User: The target is a DUF4354 family protein from Enterobacteriaceae.

Target sequence: MIIQAIPSSEETVVVEGKPMYEKTFKVVVYSKAKEPIELTGYVGCYKAFDEKGKEFDGRMVQADLLGTLKEGAKEGEISFVSDDESIYNAKFVKWSKDCPKLAKHPQ

Starting nanobody, numbered sequentially along the chain: QVQLQESGGGLVQAGGSLRLSCAASGSKFVPDGMGWYRQAPGKQRELVAVIEFGRTDYADSVKGRFTISRDNAKNTVYLQMDSLRPEDTAVYYCNAYYVGSVRIEYWGQGTQVTVSS

The predicted pose of the binder on its target:
Amino acid sequence: MIIQAIPSSEETVVVEGKPMYEKTFKVVVYSKAKEPIELTGYVGCYKAFDEKGKEFDGRMVQADLLGTLKEGAKEGEISFVSDDESIYNAKFVKWSKDCPKLAKHPQ
Amino acid sequence: QVQLQESGGGLVQAGGSLRLSCAASGSKFVPDGMGWYRQAPGKQRELVAVIEFGRTDYADSVKGRFTISRDNAKNTVYLQMDSLRPEDTAVYYCNAYYVGSVRIEYWGQGTQVTVSS
């Protein structure tokens, strides 16, 4: 599986009244494998990273980049939002199995 | 700028069923998670059901009676409520959020569910 990501914008956004930093990528995900790859949130997650290996979570993903991937490609946008301006140094996107656990827990 | 619109609330007799829907609009991005909270008069808002990337969890008081599901293509979450009881009477709120270093979260206006005996 190959992920190509091209930076498309860097913006300041407001989240809950606080200024945050948003970096958006145009992403293409390719596979030549006949066996399906599951790009679903309980299998993994997209992460951004810089040339030094610093990783960024906090992403928003278009639906076309999720789901089952067989021989072919998926295309869409991914945005990463952080309180750390160093997110603008991110140049790459990867699929990772090391993802946040369920964030909300009913009692 | 995600906007959440709930529907499907109403008046139902105890033992009956309702299906709540919540459509997300205003963003091309899929929320990482969506959920349903409820608030009865004089009580604190409580998380009833959540679906995050297809994993689900429920409050103990509704397990086996309520089922959460979502349609990612429509950015819509559903709450199927069966075997309703008078204590399920509340305003039900839809929630959508993104997981990570920055918590981005959105709320609907709520829909009333009233269960009569």

Model: All structures and outcomes here are computed predictions, and none is an experimental measurement.

User: What does Phe53→Met + Tyr58→Glu do to the nanobody in the first round?

Model: Predicted binding is essentially unchanged. In CDR2, Phe53 lies against the target's Gly41, Tyr42 and Arg59, while methionine keeps only Gly41. Binder position 58 just grazes the target's Pro106 with either side chain, so both positions seem to have some latitude. The starting sequence remains the working design.

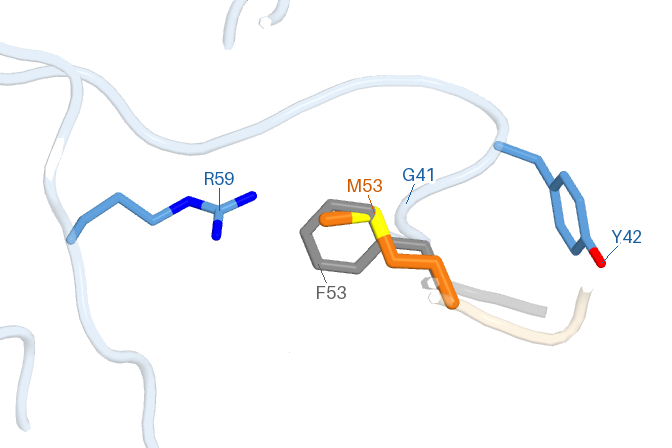
Phe53→Met near the target's Gly41, Tyr42 and Arg59, with the old side chain gray, the new one orange and target residues blue. The close-ups each come from a single predicted structure, whose polar contacts are dashed; the discussion ignores those that don't recur across predictions.

User: What about Phe53→Asp + Val99→Ser + Val102→Tyr?

Model: Predicted binding is weaker, and the pose shifts. In CDR3, Val102 nestles among the target's Met20, Val81, Ser82 and Asp83, but tyrosine retains only Met20, perhaps because the ring is too bulky. Ser99 gives up the target's Pro100, and Asp53 holds only its Gly41. The swaps are dropped.

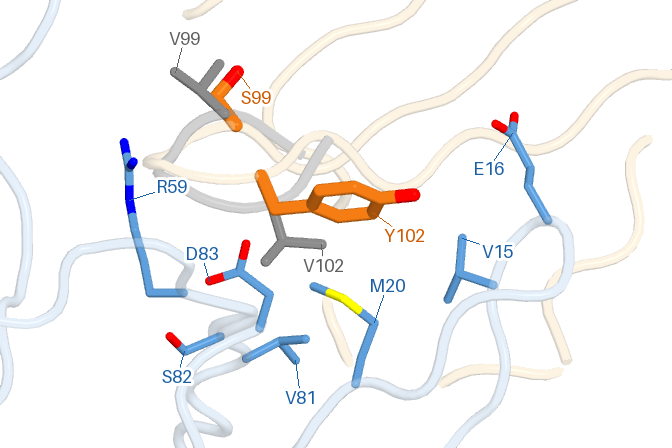
Val102→Tyr and Val99→Ser, with target residues including Met20, Arg59 and Val81.

User: And Val50→Thr + Arg55→Lys + Tyr97→Lys?

Model: The calculation disfavors this set, so it is discarded. In CDR2, Thr50 loses valine's contact with the target's Pro106, while Lys55 still meets its Tyr42. In CDR3, Tyr97 rests against the target's Lys104, but lysine turns to Leu102, possibly repelled by the like charge. The framework's Tyr37 and Leu47 also lose their hold on the target's C-terminal tail.

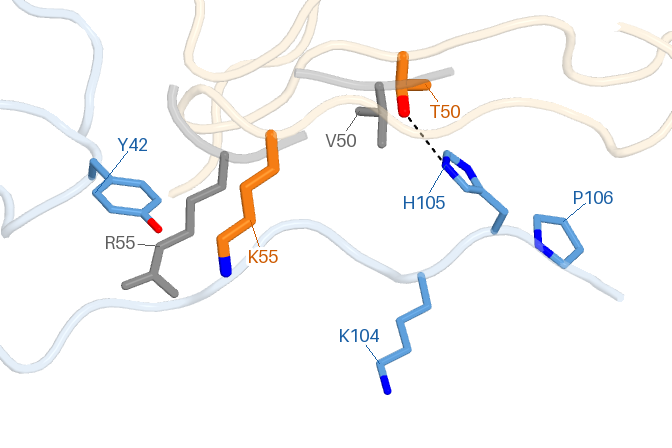
Arg55→Lys and Val50→Thr, with the target's Tyr42, Lys104, His105 and Pro106.

User: What happens with Phe29→Ile alone?

Model: The nanobody is far less likely to bind, by the model, which cannot place it with confidence. Phe29 in CDR1 spans the target's Met60, Val61, Gln62, Glu77, Ile78 and Ser79. Isoleucine is hydrophobic too, but shorter and branched, which suggests this patch needs a broad, flat ring. Phe29 stays.

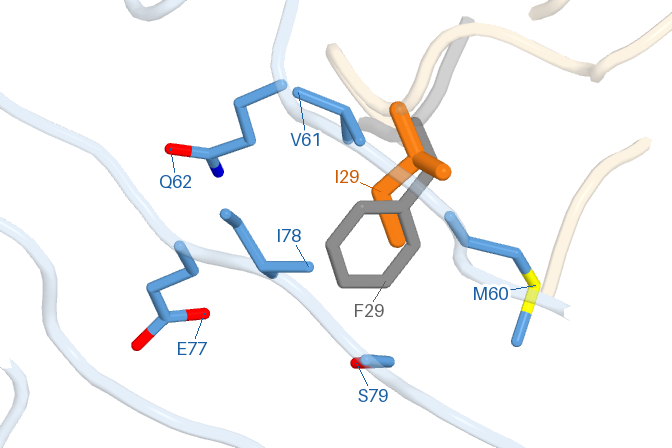
Phe29→Ile, with the target's Met60 to Gln62 and Glu77 to Ser79.

User: How does Phe29→Tyr + Tyr98→Phe + Ser101→Asp fare?

Model: Predicted binding is stronger, and this becomes the working design. Tyr29 covers nearly the same patch as phenylalanine, and Phe98 in CDR3 keeps the contact with the target's Met60. Nearby, Ser101 only skimmed the surface, whereas Asp101 lies against the target's Phe56 and Asp57 and hydrogen-bonds to the latter's backbone. Those bonds may outweigh the repulsion between the aspartates, though no swap is isolated here.

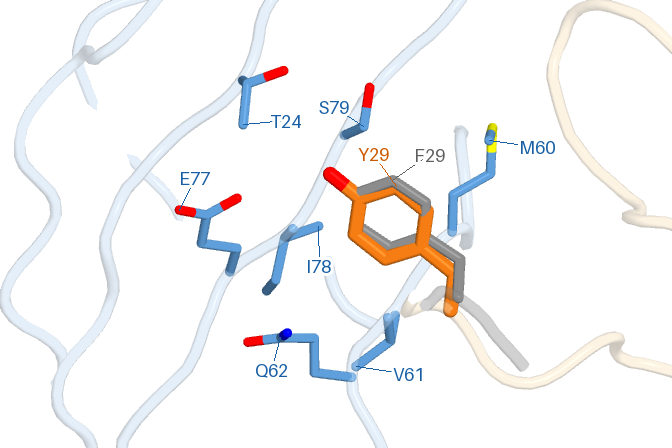
Phe29→Tyr, with target residues including Met60, Gln62, Glu77 and Ser79.

User: What comes of Tyr29→Phe + Val50→Ala + Asp101→Ser?

Model: Compared with the new working design, predicted binding weakens. Phe29 fills its old site, but Ser101 leaves the target's Phe56 and keeps only a reduced link to its Asp57. Ala50 scarcely reaches the target's His105, which valine contacts. Either loss could matter, as could the missing tyrosine hydroxyl, and none of these swaps is kept.

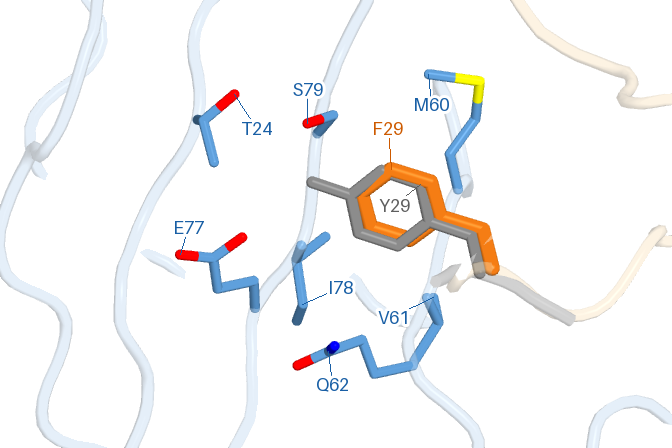
Tyr29→Phe, with target residues including Val61, Gln62, Glu77 and Ile78.

User: Next is Val30→Pro + Gly100→Leu.

Model: This pair is heavily disfavored by the calculation, and no reliable pose emerges. Val30 in CDR1 forms a backbone hydrogen bond with the target's Val61, and proline has no amide hydrogen to donate. Leucine adds bulk to CDR3 where Gly100 passes the target's Asp57, Gly58 and Pro100. Either could be responsible, and both are dropped.

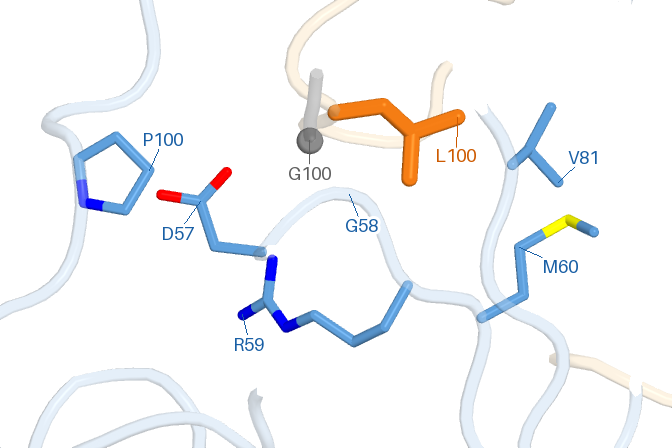
Gly100→Leu, with target residues including Asp57, Gly58 and Pro100.

User: What about Pro31→Phe + Phe98→Tyr?

Model: By the model, the nanobody is more likely to bind, and both swaps join the working design. The contacts explain little. Position 31 in CDR1 has no lasting target contact before or after, and either ring at 98 meets the target's Met60. The binder's Val102 does gain the target's Asp83. Removing proline might let CDR1 settle differently, but that is conjecture.

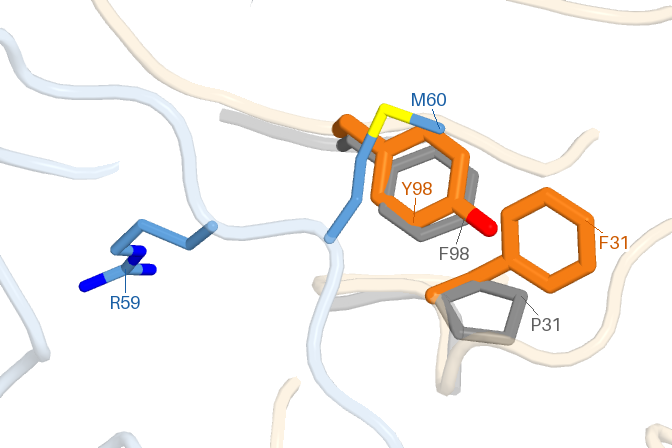
Phe98→Tyr and Pro31→Phe, with the target's Arg59 and Met60.

User: And Glu52→Asp + Phe53→Tyr + Tyr98→Arg?

Model: Predicted binding is much weaker, so the set is rejected. In CDR2, Asp52 keeps the target's Leu102 and adds a hydrogen bond to its Ala103 backbone, while Tyr53 trades the target's Tyr42 and Arg59 for Leu102. Arg98 still reaches the target's Met60 and adds Val81. However, the binder's Asp101 loses its backbone pairing with the target's Asp57, so a disturbed CDR3 may be the cost.

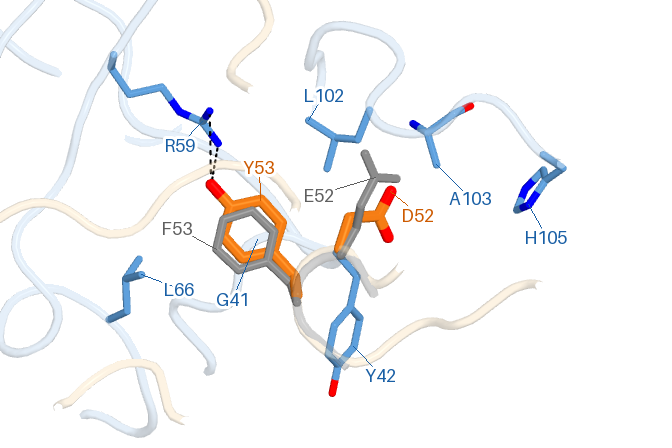
Phe53→Tyr and Glu52→Asp, with target residues including Gly41, Tyr42, Arg59 and Leu102.

User: What does Arg103→Asp do by itself?

Model: The calculation favors it, and it enters the working design. Neither side chain at this CDR3 position does more than brush the target. Elsewhere, the framework regains the tail: binder Tyr37 hydrogen-bonds to the target's Lys104, Leu47 rests against that lysine, and Asp60 pairs backbones with the target's Gln107. Arg103 sat near Lys104 in the starting complex, so reversing its charge plausibly eases the tail's approach.

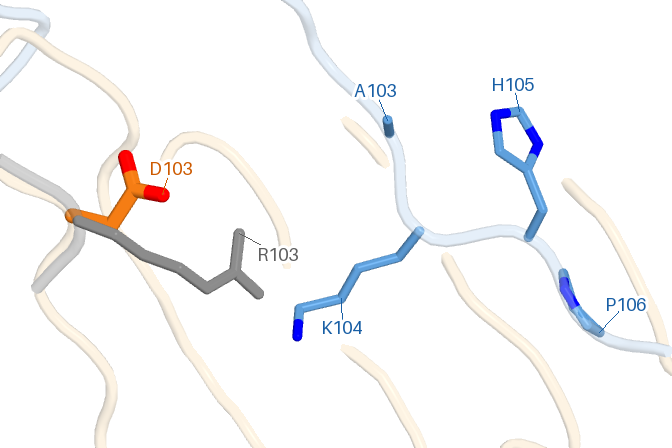
Arg103→Asp, with the target's Ala103, Lys104, His105 and Pro106.

User: How about Gly100→Arg + Asp101→Tyr?

Model: The pair is strongly disfavored in the prediction, and the pose moves. Arg100 gains contact with the target's Gly58 and a hydrogen bond to its Arg59 backbone. But Tyr101 abandons the target's Phe56 and Asp57 for Ser82, and the framework lets go of the target's Lys104. The new contacts apparently cannot replace the old, and the working design stands.

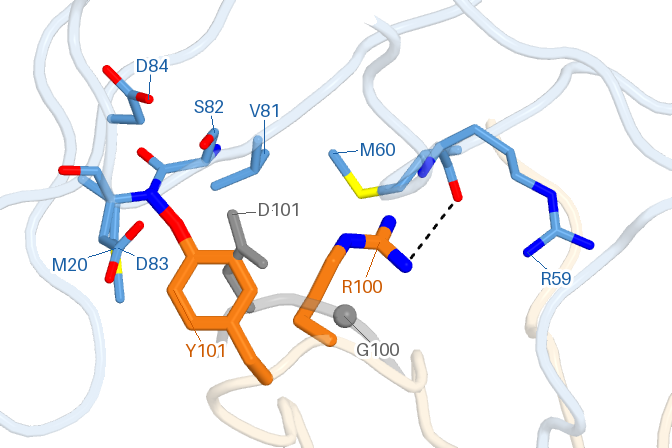
Asp101→Tyr and Gly100→Arg, with the old binder laid onto the new pose and target residues including Arg59, Val81 and Ser82.

User: What follows from Lys28→Leu + Tyr58→Met + Gly100→Gln?

Model: Predicted binding becomes far weaker, and nothing carries forward. Leucine removes the salt bridge between Lys28 in CDR1 and the target's Glu77, while Met58 loses an already marginal contact. Gln100 finds no firm partner, and neighboring Asp101 loses its backbone pairing with the target's Asp57. Both the lost charge and a crowded CDR3 could contribute.

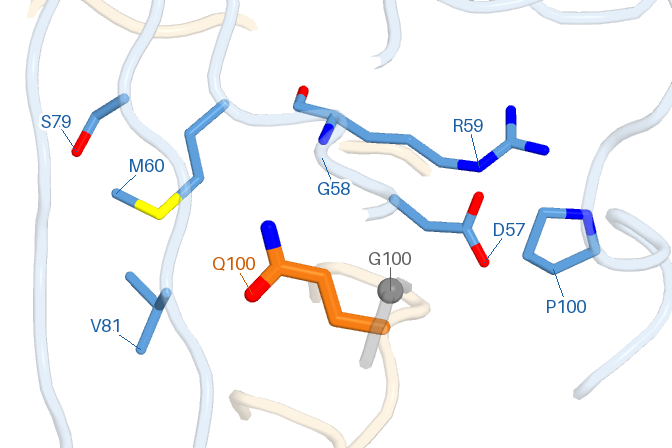
Gly100→Gln, with target residues including Asp57, Gly58, Met60 and Val81.

User: And Asp32→Arg + Tyr58→Glu + Tyr97→Glu?

Model: The model finds it about as likely to bind, so the working design stays. In CDR1, Asp32 lies against the target's Arg59. Arginine instead hydrogen-bonds to the target's Gly41 backbone, but sits near its positive Arg59 and Lys101. Glu97 replaces ring contact with a salt bridge to the target's Lys104, and Glu58 remains peripheral. Gains and losses may cancel.

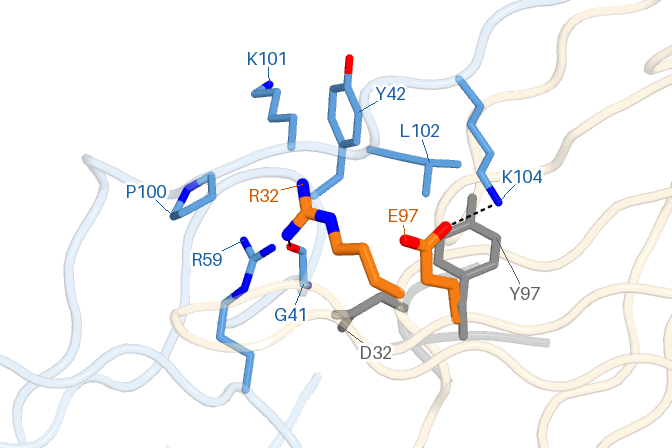
Asp32→Arg and Tyr97→Glu, with target residues including Gly41, Arg59, Lys101 and Lys104.

User: What is the result of Asp32→Ile + Val102→Phe?

Model: Binding is predicted to be weaker, and both swaps are set aside. Ile32 still touches the target's Arg59 but offers no opposite charge. Phe102 keeps the target's Val15 and Met20 while losing Val81, Ser82 and Asp83. This resembles the tyrosine there in the second round and suggests the site suits a compact side chain.

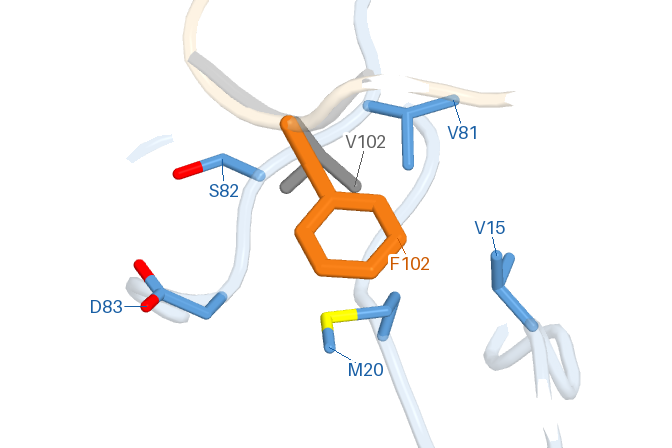
Val102→Phe, with the target's Val15, Met20, Val81, Ser82 and Asp83.

User: How does Asp32→Asn + Gly100→Arg turn out?

Model: It is much less likely to bind, by the model, and is not adopted. Asn32 hydrogen-bonds to the target's Arg59 backbone, and Arg100 now reaches its Lys101 backbone and Ala103. Meanwhile the binder's Tyr37, Val50 and Asp60 lose their contacts with the tail, which the long, positive arginine may be displacing.

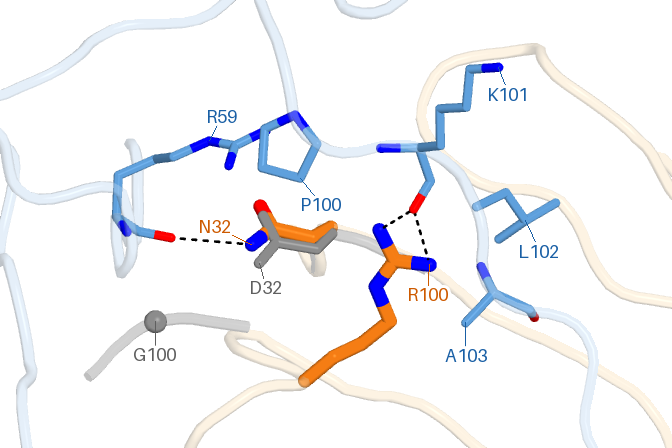
Gly100→Arg and Asp32→Asn, with the old binder laid onto the new pose and target residues including Arg59, Lys101 and Ala103.

User: What about Lys28→Tyr + Gly100→Met?

Model: The calculation disfavors this by a wide margin, leaving the working design as it is. Tyr28 hydrogen-bonds to the target's Gln62 but gives up the salt bridge to Glu77. Met100 makes only glancing contacts, and Asp101 loses both the target's Phe56 and the backbone pairing with its Asp57. Every replacement of Gly100 has accompanied a steep predicted drop, so its small size or flexibility probably matters, though it is never changed alone.

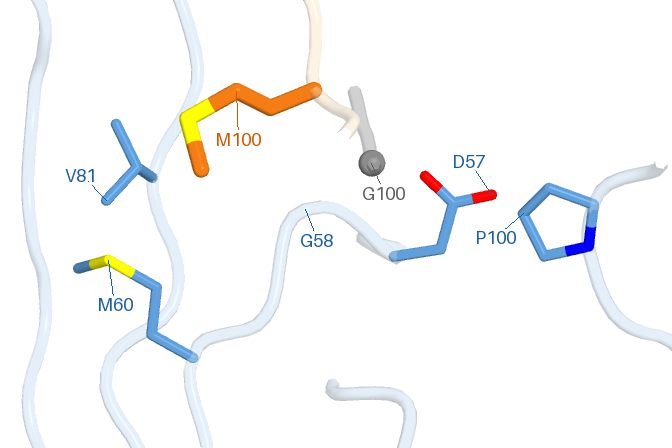
Gly100→Met, with target residues including Asp57, Gly58, Met60 and Val81.

User: Which design is best overall?

Model: It is the working design from the tenth round, carrying Phe29→Tyr + Pro31→Phe + Ser101→Asp + Arg103→Asp, with position 98 back to tyrosine. Its predicted binding is far stronger than the starting nanobody's, and its interface is modelled with confidence.

Final sequence: QVQLQESGGGLVQAGGSLRLSCAASGSKYVFDGMGWYRQAPGKQRELVAVIEFGRTDYADSVKGRFTISRDNAKNTVYLQMDSLRPEDTAVYYCNAYYVGDVDIEYWGQGTQVTVSS

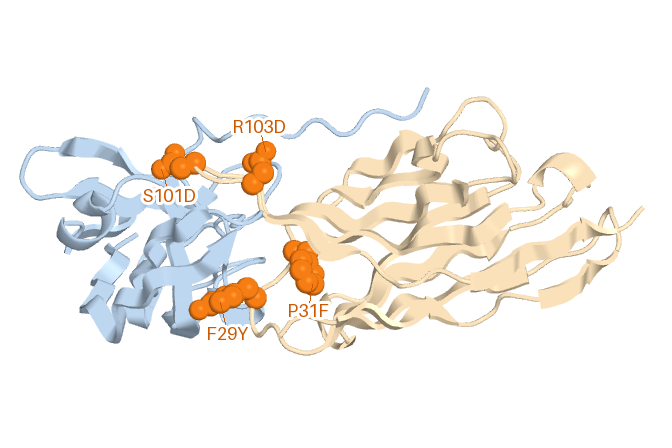
The whole final complex, with the target pale blue, the binder pale orange and side chains that differ from the start as orange spheres.

User: What does this target want from a binder?

Model: In CDR1, the predictions favor an aromatic ring at 29, spread between the target's Met60 and Ser79. The best design flanks it with Lys28, paired with the target's Glu77, and Val30, backbone-bonded to its Val61.

In CDR3, they favor an aromatic at 98 against the target's Met60, glycine at 100, aspartate at 101 along the target's Asp57 backbone, and compact valine at 102 between its Met20 and Val81. Aspartate is preferred to arginine at 103, apparently helping the binder's Tyr37, Leu47 and Asp60 hold the target's tail from Lys104 to Gln107. Binder position 58 seems tolerant, and Phe31 belongs to a favored pair without a clear role.

The clearest thing to avoid is isoleucine at 29. On the evidence of combined swaps, the predictions also discourage proline at 30, bulk at 100, rings at 102, and giving up Lys28 or Asp101.